# Mutations in a minibinder against an archaeal DUF371 protein

Target, a DUF371 domain-containing protein from Archaea: MEFVIHAKGHENVRALHKTTLEITKETYLTPRGDCIIGVSADKSMQDFPEEFKEKIRKSKRIIVEIEVEGIKDVVIGRGDERLILSHPTDIVIRKSDFICPRTLMIKANKGAKDINREIVEKLKNGANLTFRIIVE

Starting binder, 63 residues: QSDREKLIKYLKKYAPKKKFDQQTLDTVMDKVNTKYGIGPKNSKDTLKALKKLSKEEIKRVLQ

Folding the sequences together gives this model.
């Protein structure tokens, strides 16, 4: 089961945060927001079907594929029964086990710093980003 | 007054109708870290960090 979100790069994408990675429906990004790789997302976790939210919460393996201009990177983490999955704009992947309404998955193997730098350079130039969430 | 109460008082200047339970405050602390690169771990440090932000930035943290 999968859910696809389309977002855009931004000139201020730095992707230097060690423990988190974020996309957001917001259009705003400063250089200090170094976990954010995509803005202007077309969907949020509010758009997840309830069946999809339940699969996320129960999954021990969630795969996020990040694709920009034919280059892919993959982030793997897991769900937790405590995931809220309700934030209206933000989707955050975490290497830690911290859960808040913005959290999509925890114990991820990558934060923003770990994303392929070729992808990051394209995002700095405003390239489109596909964020594909695969569960099960 | 506790650091938590001081933080809530400050945030209410920008969102007077908003309820600030612990989950909401944890989200604010996380947003300040991830969106503005400041790593607060408690209400006192979060308040210090928020005072460095513009009004527009604070409003965005509260959305």
């Amino acid at each position: 089961m999968e859910f696809v979100i389309h977002a855009k790069g931004h000139e201020n994408v730095r992707a230097l945060h060690k423990t988190t990675l974020e996309i957001t429906k917001e259009t705003y990004l400063t250089p200090r927001g170094d976990c954010i790789i995509g803005v202007s997302a077309d969907k949020s976790m509010q758009d997840f079907p309830e069946e999809f939210k339940e699969k996320i919460r129960k999954s021990k393996r969630i795969i996020v594929e990040i694709e920009v201009e034919g280059i892919k990177d993959v982030v793997i983490g897991r769900g937790d029964e405590r995931l809220i999955l309700s934030h209206p704009t933000d989707i955050v992947i975490r290497k830690s086990d911290f859960i808040c309404p913005r959290t999509l998955m925890i114990k991820a193997n990558k934060g923003a710093k770990d994303i392929n730098r070729e992808i990051v350079e394209k995002l700095k130039n405003g390239a489109n980003l596909t964020f594909r969430i695969i569960v099960e | 007054q506790s650091d938590r109460e001081k933080l809530i008082k400050y945030l209410k200047k920008y969102a007077p109708k908003k309820k600030f339970d612990q989950q909401t405050l944890d989200t604010v602390m996380d947003k300040v870290n991830t969106k503005y690169g400041i790593g607060p771990k408690n209400s006192k440090d979060t308040l210090k960090a928020l005072k460095k932000l513009s009004k527009e930035e604070i409003k965005r943290v509260l959305q």

The site spans target strands and loops, with acidic E22, E26 and D90, basic R32, R94 and R102, and aromatic Y28 and F98. The starting binder meets it mainly through helix 2, where D30 forms salt bridges with target R94 and R102, and K35 with the acidic residues. Binder helix 4 reaches target Y28.

All structures and binding outcomes here are computed predictions, with nothing measured. Each candidate mutates the working design, the best binder so far, and its mutations carry forward only if it improves on that design.

## K31->R + T34->S

With K31->R + T34->S, predicted binding is much stronger. Binder K31 only rests against target R102, whereas R31 also forms salt bridges with target E26 and D90 and touches H87. Binder S34 gives up threonine's packing on target C35, keeps the hydrogen bond to R102 and adds one to E22.

The new polar contacts plausibly outweigh having arginine near the like charge of target R102, though neither mutation is tested alone. Both enter the working design.

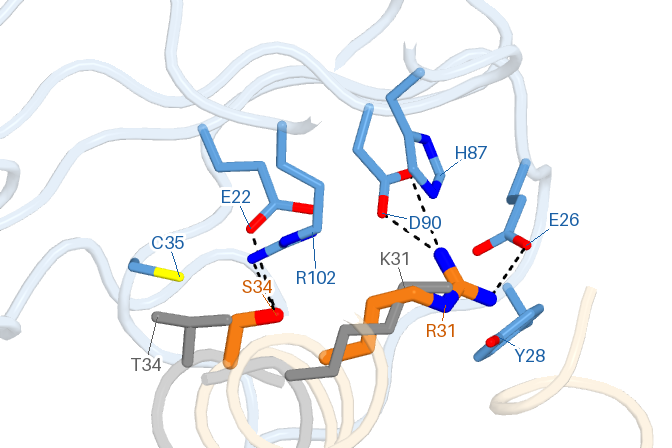
K31->R + T34->S near target E22, E26, D90 and R102, with old side chains gray, new ones orange and target residues blue. Dashes in these pictures mark polar contacts in a single prediction; the text counts only contacts that most of the models share.

## S34->F + Y36->F

S34->F + Y36->F gives a far poorer predicted binder. Binder S34 hydrogen-bonds to target E22 and R102, and binder Y36 grazes target Y28 and R32. Both hydroxyls disappear, and the candidate cannot be placed reliably. A ring may be too bulky for serine's polar niche, but either mutation could be responsible.

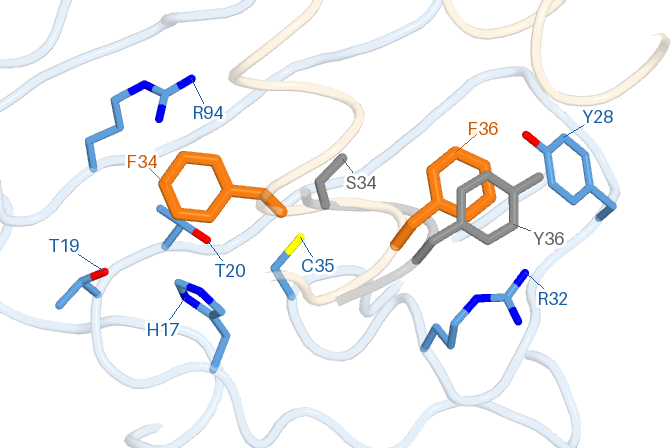
S34->F + Y36->F with target H17, Y28, R32 and C35.

## Y36->K

The predicted effect of Y36->K is strongly negative. Tyrosine touches target Y28 and R32 only lightly, so its contacts do not explain why the candidate has no dependable pose. Lysine may be repelled by target R32, or the ring may help support the binder's own structure.

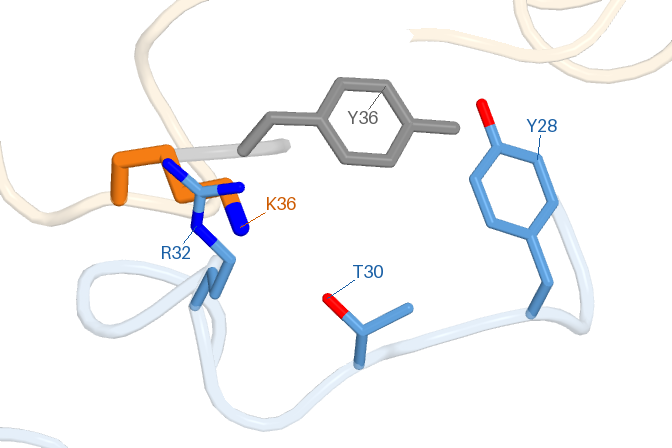
Y36->K laid onto the earlier pose, beside target Y28, T30 and R32.

## D30->E + Y36->T

Predicted binding is much weaker with D30->E + Y36->T. Binder D30 pairs with target R94 and R102 and lies against F98 and C100. Glutamate keeps the charge but is longer, while threonine removes the ring at binder position 36. The resulting placement is uncertain, and the effects cannot be separated.

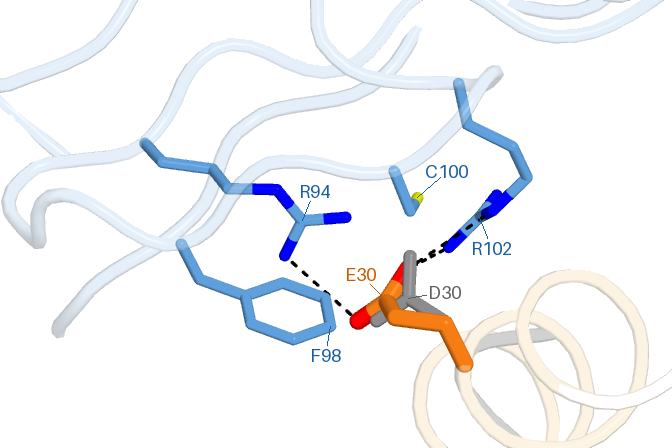
D30->E with target R94, F98, C100 and R102.

## R60->H

R60->H makes a much better predicted binder. On helix 4, arginine simply leans on target Y28; histidine keeps that packing and adds a hydrogen bond to target E26. Its compact, polar ring seems well suited to doing both. Binder R31 loses its contact with target H87, and H60 joins the working design.

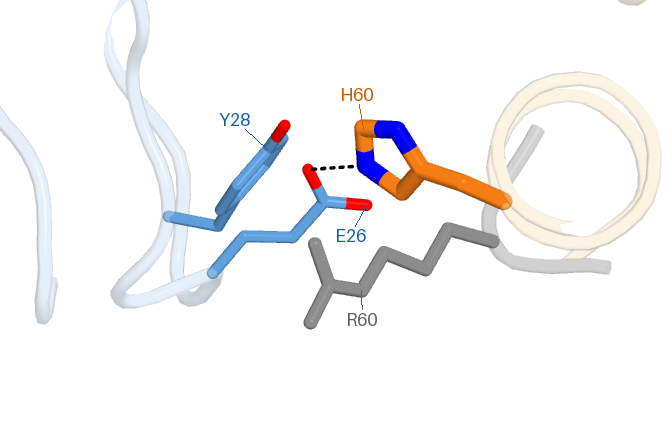
R60->H beside target E26 and Y28.

## D30->Y + S34->H

D30->Y + S34->H has a large negative predicted effect. Binder D30 and S34 together engage target E22, R94 and R102 through short side chains. With rings at both positions no reliable pose emerges, perhaps because helix 2 can no longer approach closely.

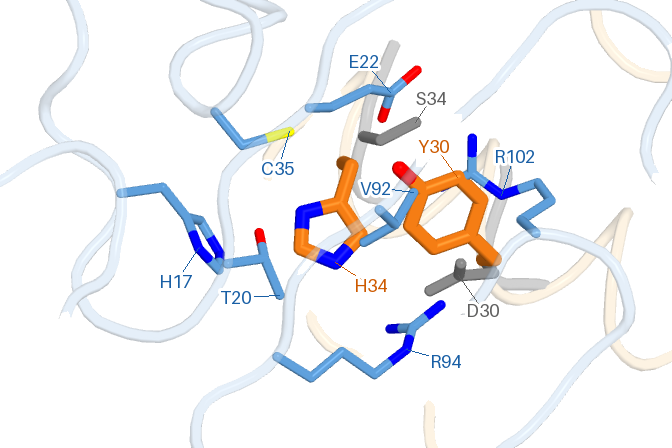
D30->Y + S34->H overlaid on the earlier pose, near target E22, R94 and R102.

## D30->S + I38->M

Predicted binding is stronger with D30->S + I38->M. At binder position 30, hydrogen bonds replace the salt bridges to target R94 and R102, with a backbone hydrogen bond to R102 as well. Binder loop residue M38 just brushes target R32, where isoleucine has no steady contact.

A small neutral side chain can apparently serve these arginines, although methionine may share the credit. Both mutations carry forward.

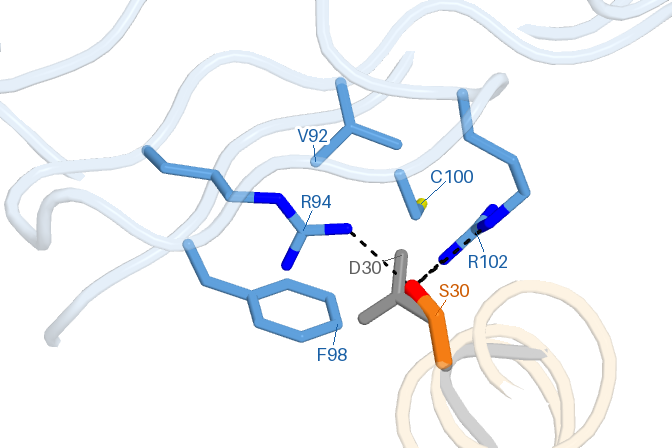
D30->S among target R94, F98, C100 and R102.

## D26->S + R31->V

The candidate with D26->S + R31->V is a much poorer predicted binder. Valine still touches target R102 but cannot form arginine's salt bridges with target E26 and D90. At binder position 26, packing on target F98 fades to a glancing contact. Lost charge pairing is a likely cause, though both changes may contribute.

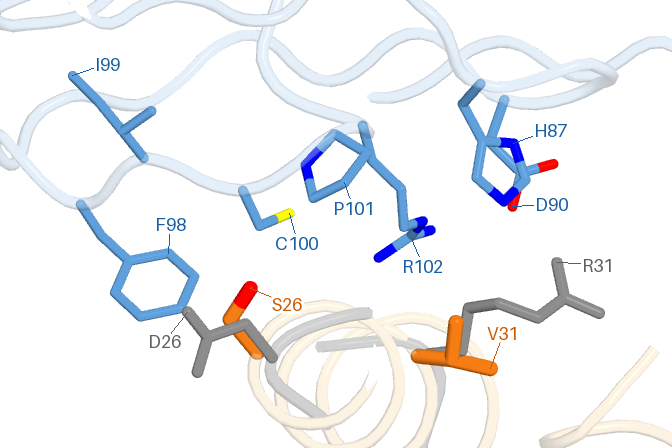
D26->S + R31->V with target D90, F98 and R102.

## Y36->Q + G37->A

Y36->Q + G37->A leaves predicted binding far weaker. In the working design, Y36 lies against target Y28 and R32, and G37 skims that arginine. The candidate's contacts cannot be assigned. Glutamine removes the aromatic surface, and alanine may restrict the loop after helix 2.

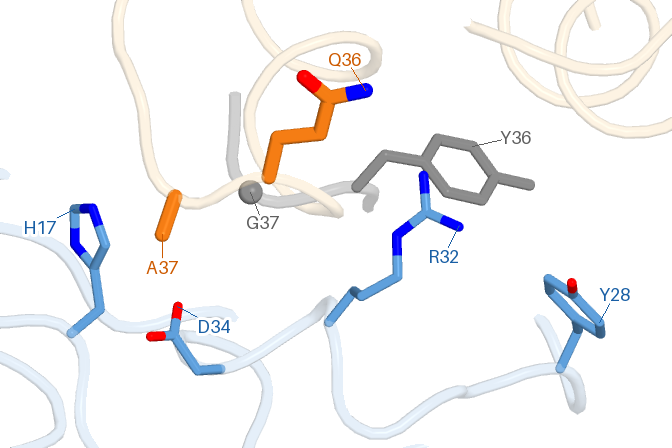
Y36->Q + G37->A laid onto the earlier pose, near target Y28, R32 and D34.

## M29->L + H60->Q

For M29->L + H60->Q, the predicted effect is strongly negative. Leucine loses methionine's contact with target F98, and glutamine stays on target Y28 without the hydrogen bond to E26. Binder K35 also loses its salt bridges to target E22 and D90, suggesting a shift that spreads beyond the mutated positions.

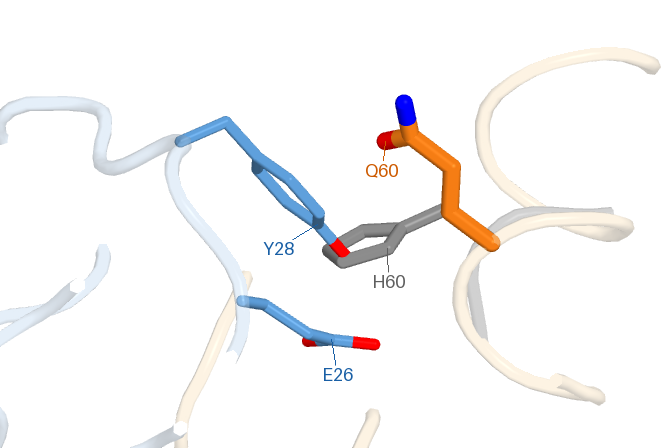
H60->Q beside target E26 and Y28.

## S34->E

S34->E weakens predicted binding. Glutamate gains salt bridges with target R94 and R102 and touches C35, but it puts a negative charge near target E22, which serine hydrogen-bonds to. Binder S30 also loses its hydrogen bond to target R94. A hydroxyl can both donate and accept, which probably suits this spot between opposite charges better.

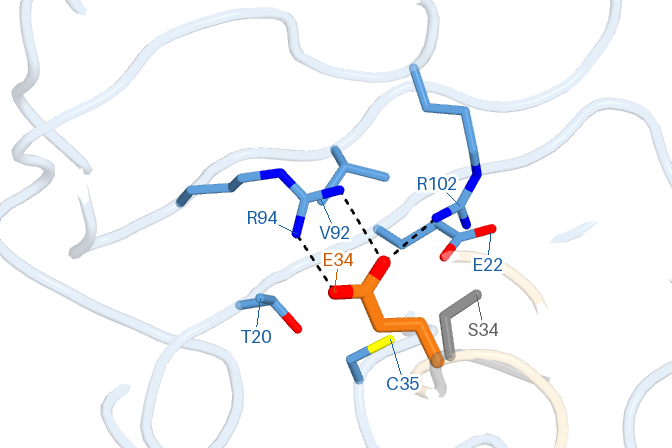
S34->E among target E22, C35, R94 and R102.

## S34->K + E57->D

S34->K + E57->D yields a far poorer predicted binder, with no trustworthy pose. Lysine replaces serine's hydrogen-bonding hydroxyl with a long cation that target R102 may repel. On helix 4, aspartate may be too short to keep the salt bridge between binder E57 and target R32.

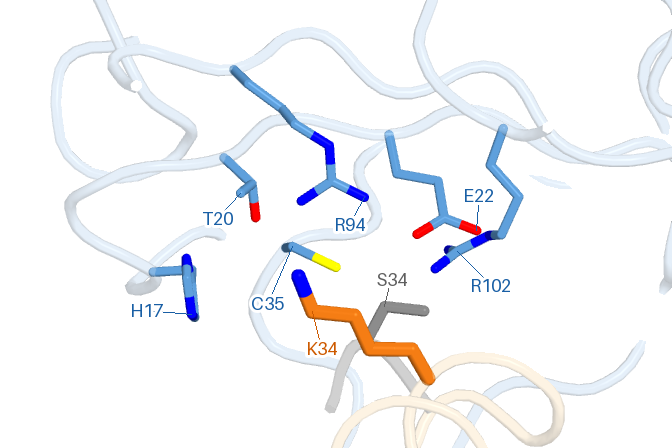
S34->K with target E22, R94 and R102.

## Q23->L + K35->H

Predicted binding is much weaker after Q23->L + K35->H. Binder K35 forms salt bridges with target E22, E26 and D90, whereas the shorter, mostly neutral histidine only grazes the surface. Leucine keeps glutamine's contact with target P101 but loses I84. The missing salt bridges are the likelier cause, though this is not isolated.

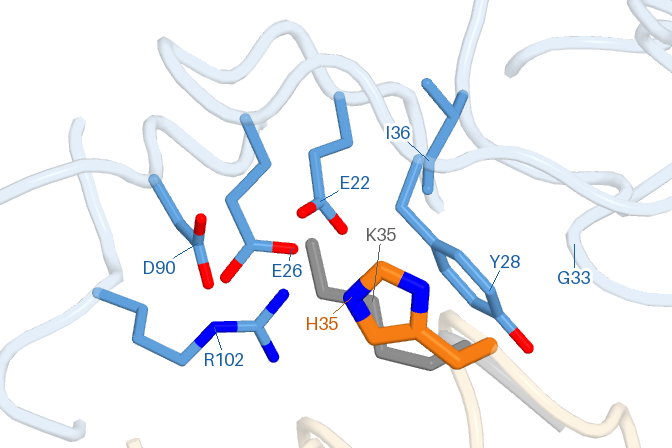
K35->H near target E22, E26 and D90.

## S30->F + L53->E

The predicted effect of S30->F + L53->E is large and negative. Phenylalanine cannot make serine's side-chain hydrogen bonds to target R94 and R102, and it may crowd them. Binder L53, in a loop, has only marginal contact with target R32. The candidate's pose is too uncertain to show what either new residue does.

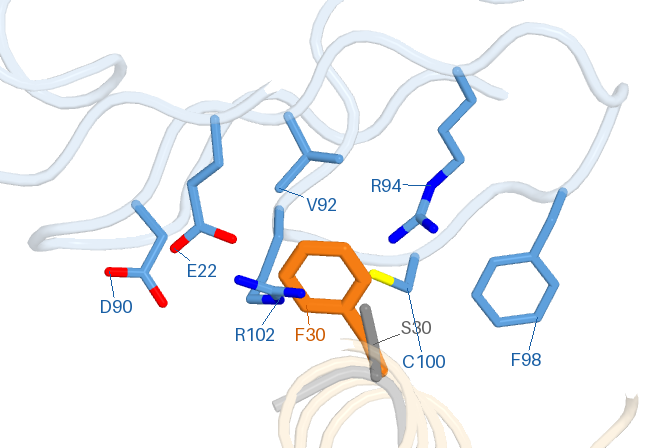
S30->F overlaid on the earlier pose, with target R94, F98 and R102.

## T27->I + S30->F

T27->I + S30->F makes a much poorer predicted binder. Binder T27 and S30 both meet target R102, and with larger nonpolar residues there the candidate has no reliable placement. Both candidates containing F30 fare alike, which points to the ring, although each carries another mutation.

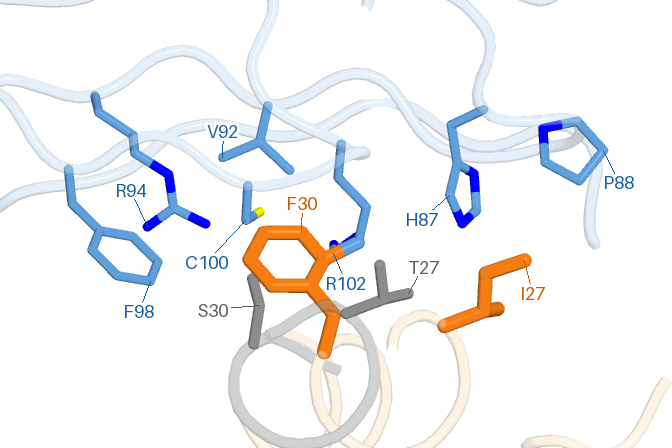
T27->I + S30->F with target H87, R94, F98 and R102.

## N33->F + E57->R

With N33->F + E57->R, predicted binding is far weaker. Binder N33 hardly reaches target H17, while binder E57 pairs with target R32. Reversing that charge could turn attraction into repulsion, but without a dependable pose a cost from phenylalanine remains possible too.

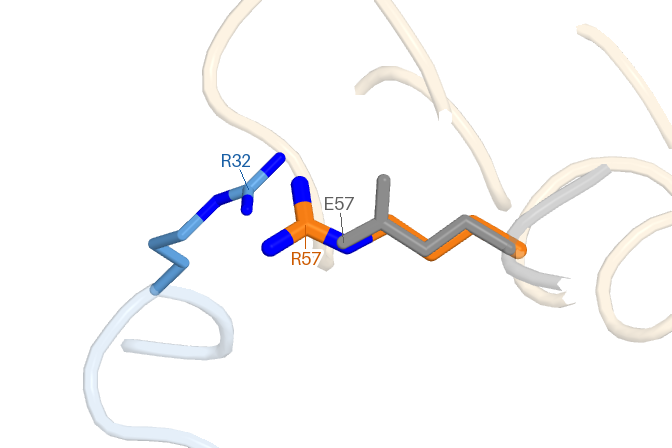
E57->R laid onto the earlier pose, beside target R32.

## D26->E + S30->G

D26->E + S30->G has a negative predicted effect. The new glutamate rests on target F98 as aspartate does. Glycine keeps the backbone hydrogen bond to target R102 but loses serine's side-chain bonds to R94 and R102, suggesting that the hydroxyl matters as well as small size.

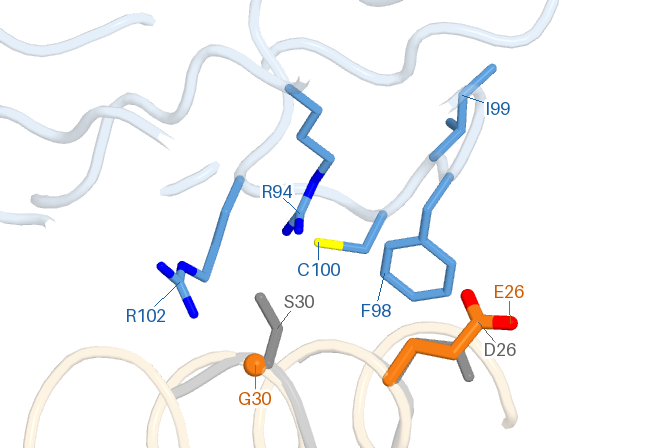
D26->E + S30->G with target R94, F98 and R102.

## The final design

The best design carries D30->S + K31->R + T34->S + I38->M + R60->H. Its predicted binding is much stronger than the starting binder's, and its interface is modeled with confidence.

Final sequence: QSDREKLIKYLKKYAPKKKFDQQTLDTVMSRVNSKYGMGPKNSKDTLKALKKLSKEEIKHVLQ

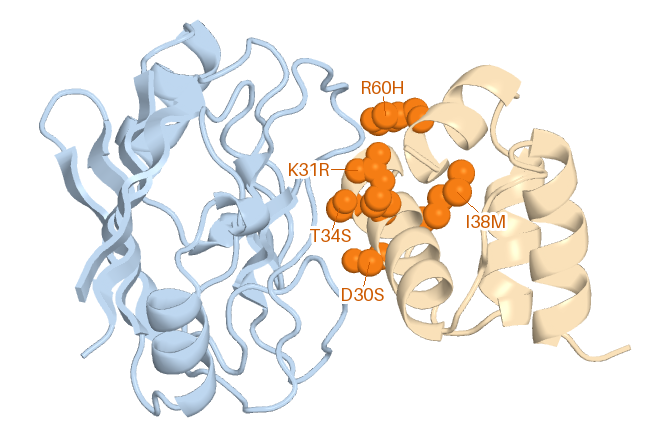
The final complex, with the target pale blue, the binder pale orange and side chains that differ from the start as orange spheres.

## What this target wants from a binder

The predictions favor a largely polar face on helix 2. Binder positions 30 and 34 do best with serine, small and able to hydrogen-bond among target E22, R94 and R102. Positions 31 and 35 favor long positive side chains, arginine and lysine, that reach the target's acidic residues.

Around this center, the favored binder keeps Y36 against target Y28 and R32, and H60 against target Y28 and E26. It also retains E57 opposite target R32, and D26 and M29 on target F98, though the evidence for these comes only from paired mutations.

The predictions argue against rings at binder positions 30 and 34, either charge at 34, shorter neutral residues at 31 and 35, and replacing Y36. At a site with such mixed charges, a new salt bridge may not help if it also brings a like charge close.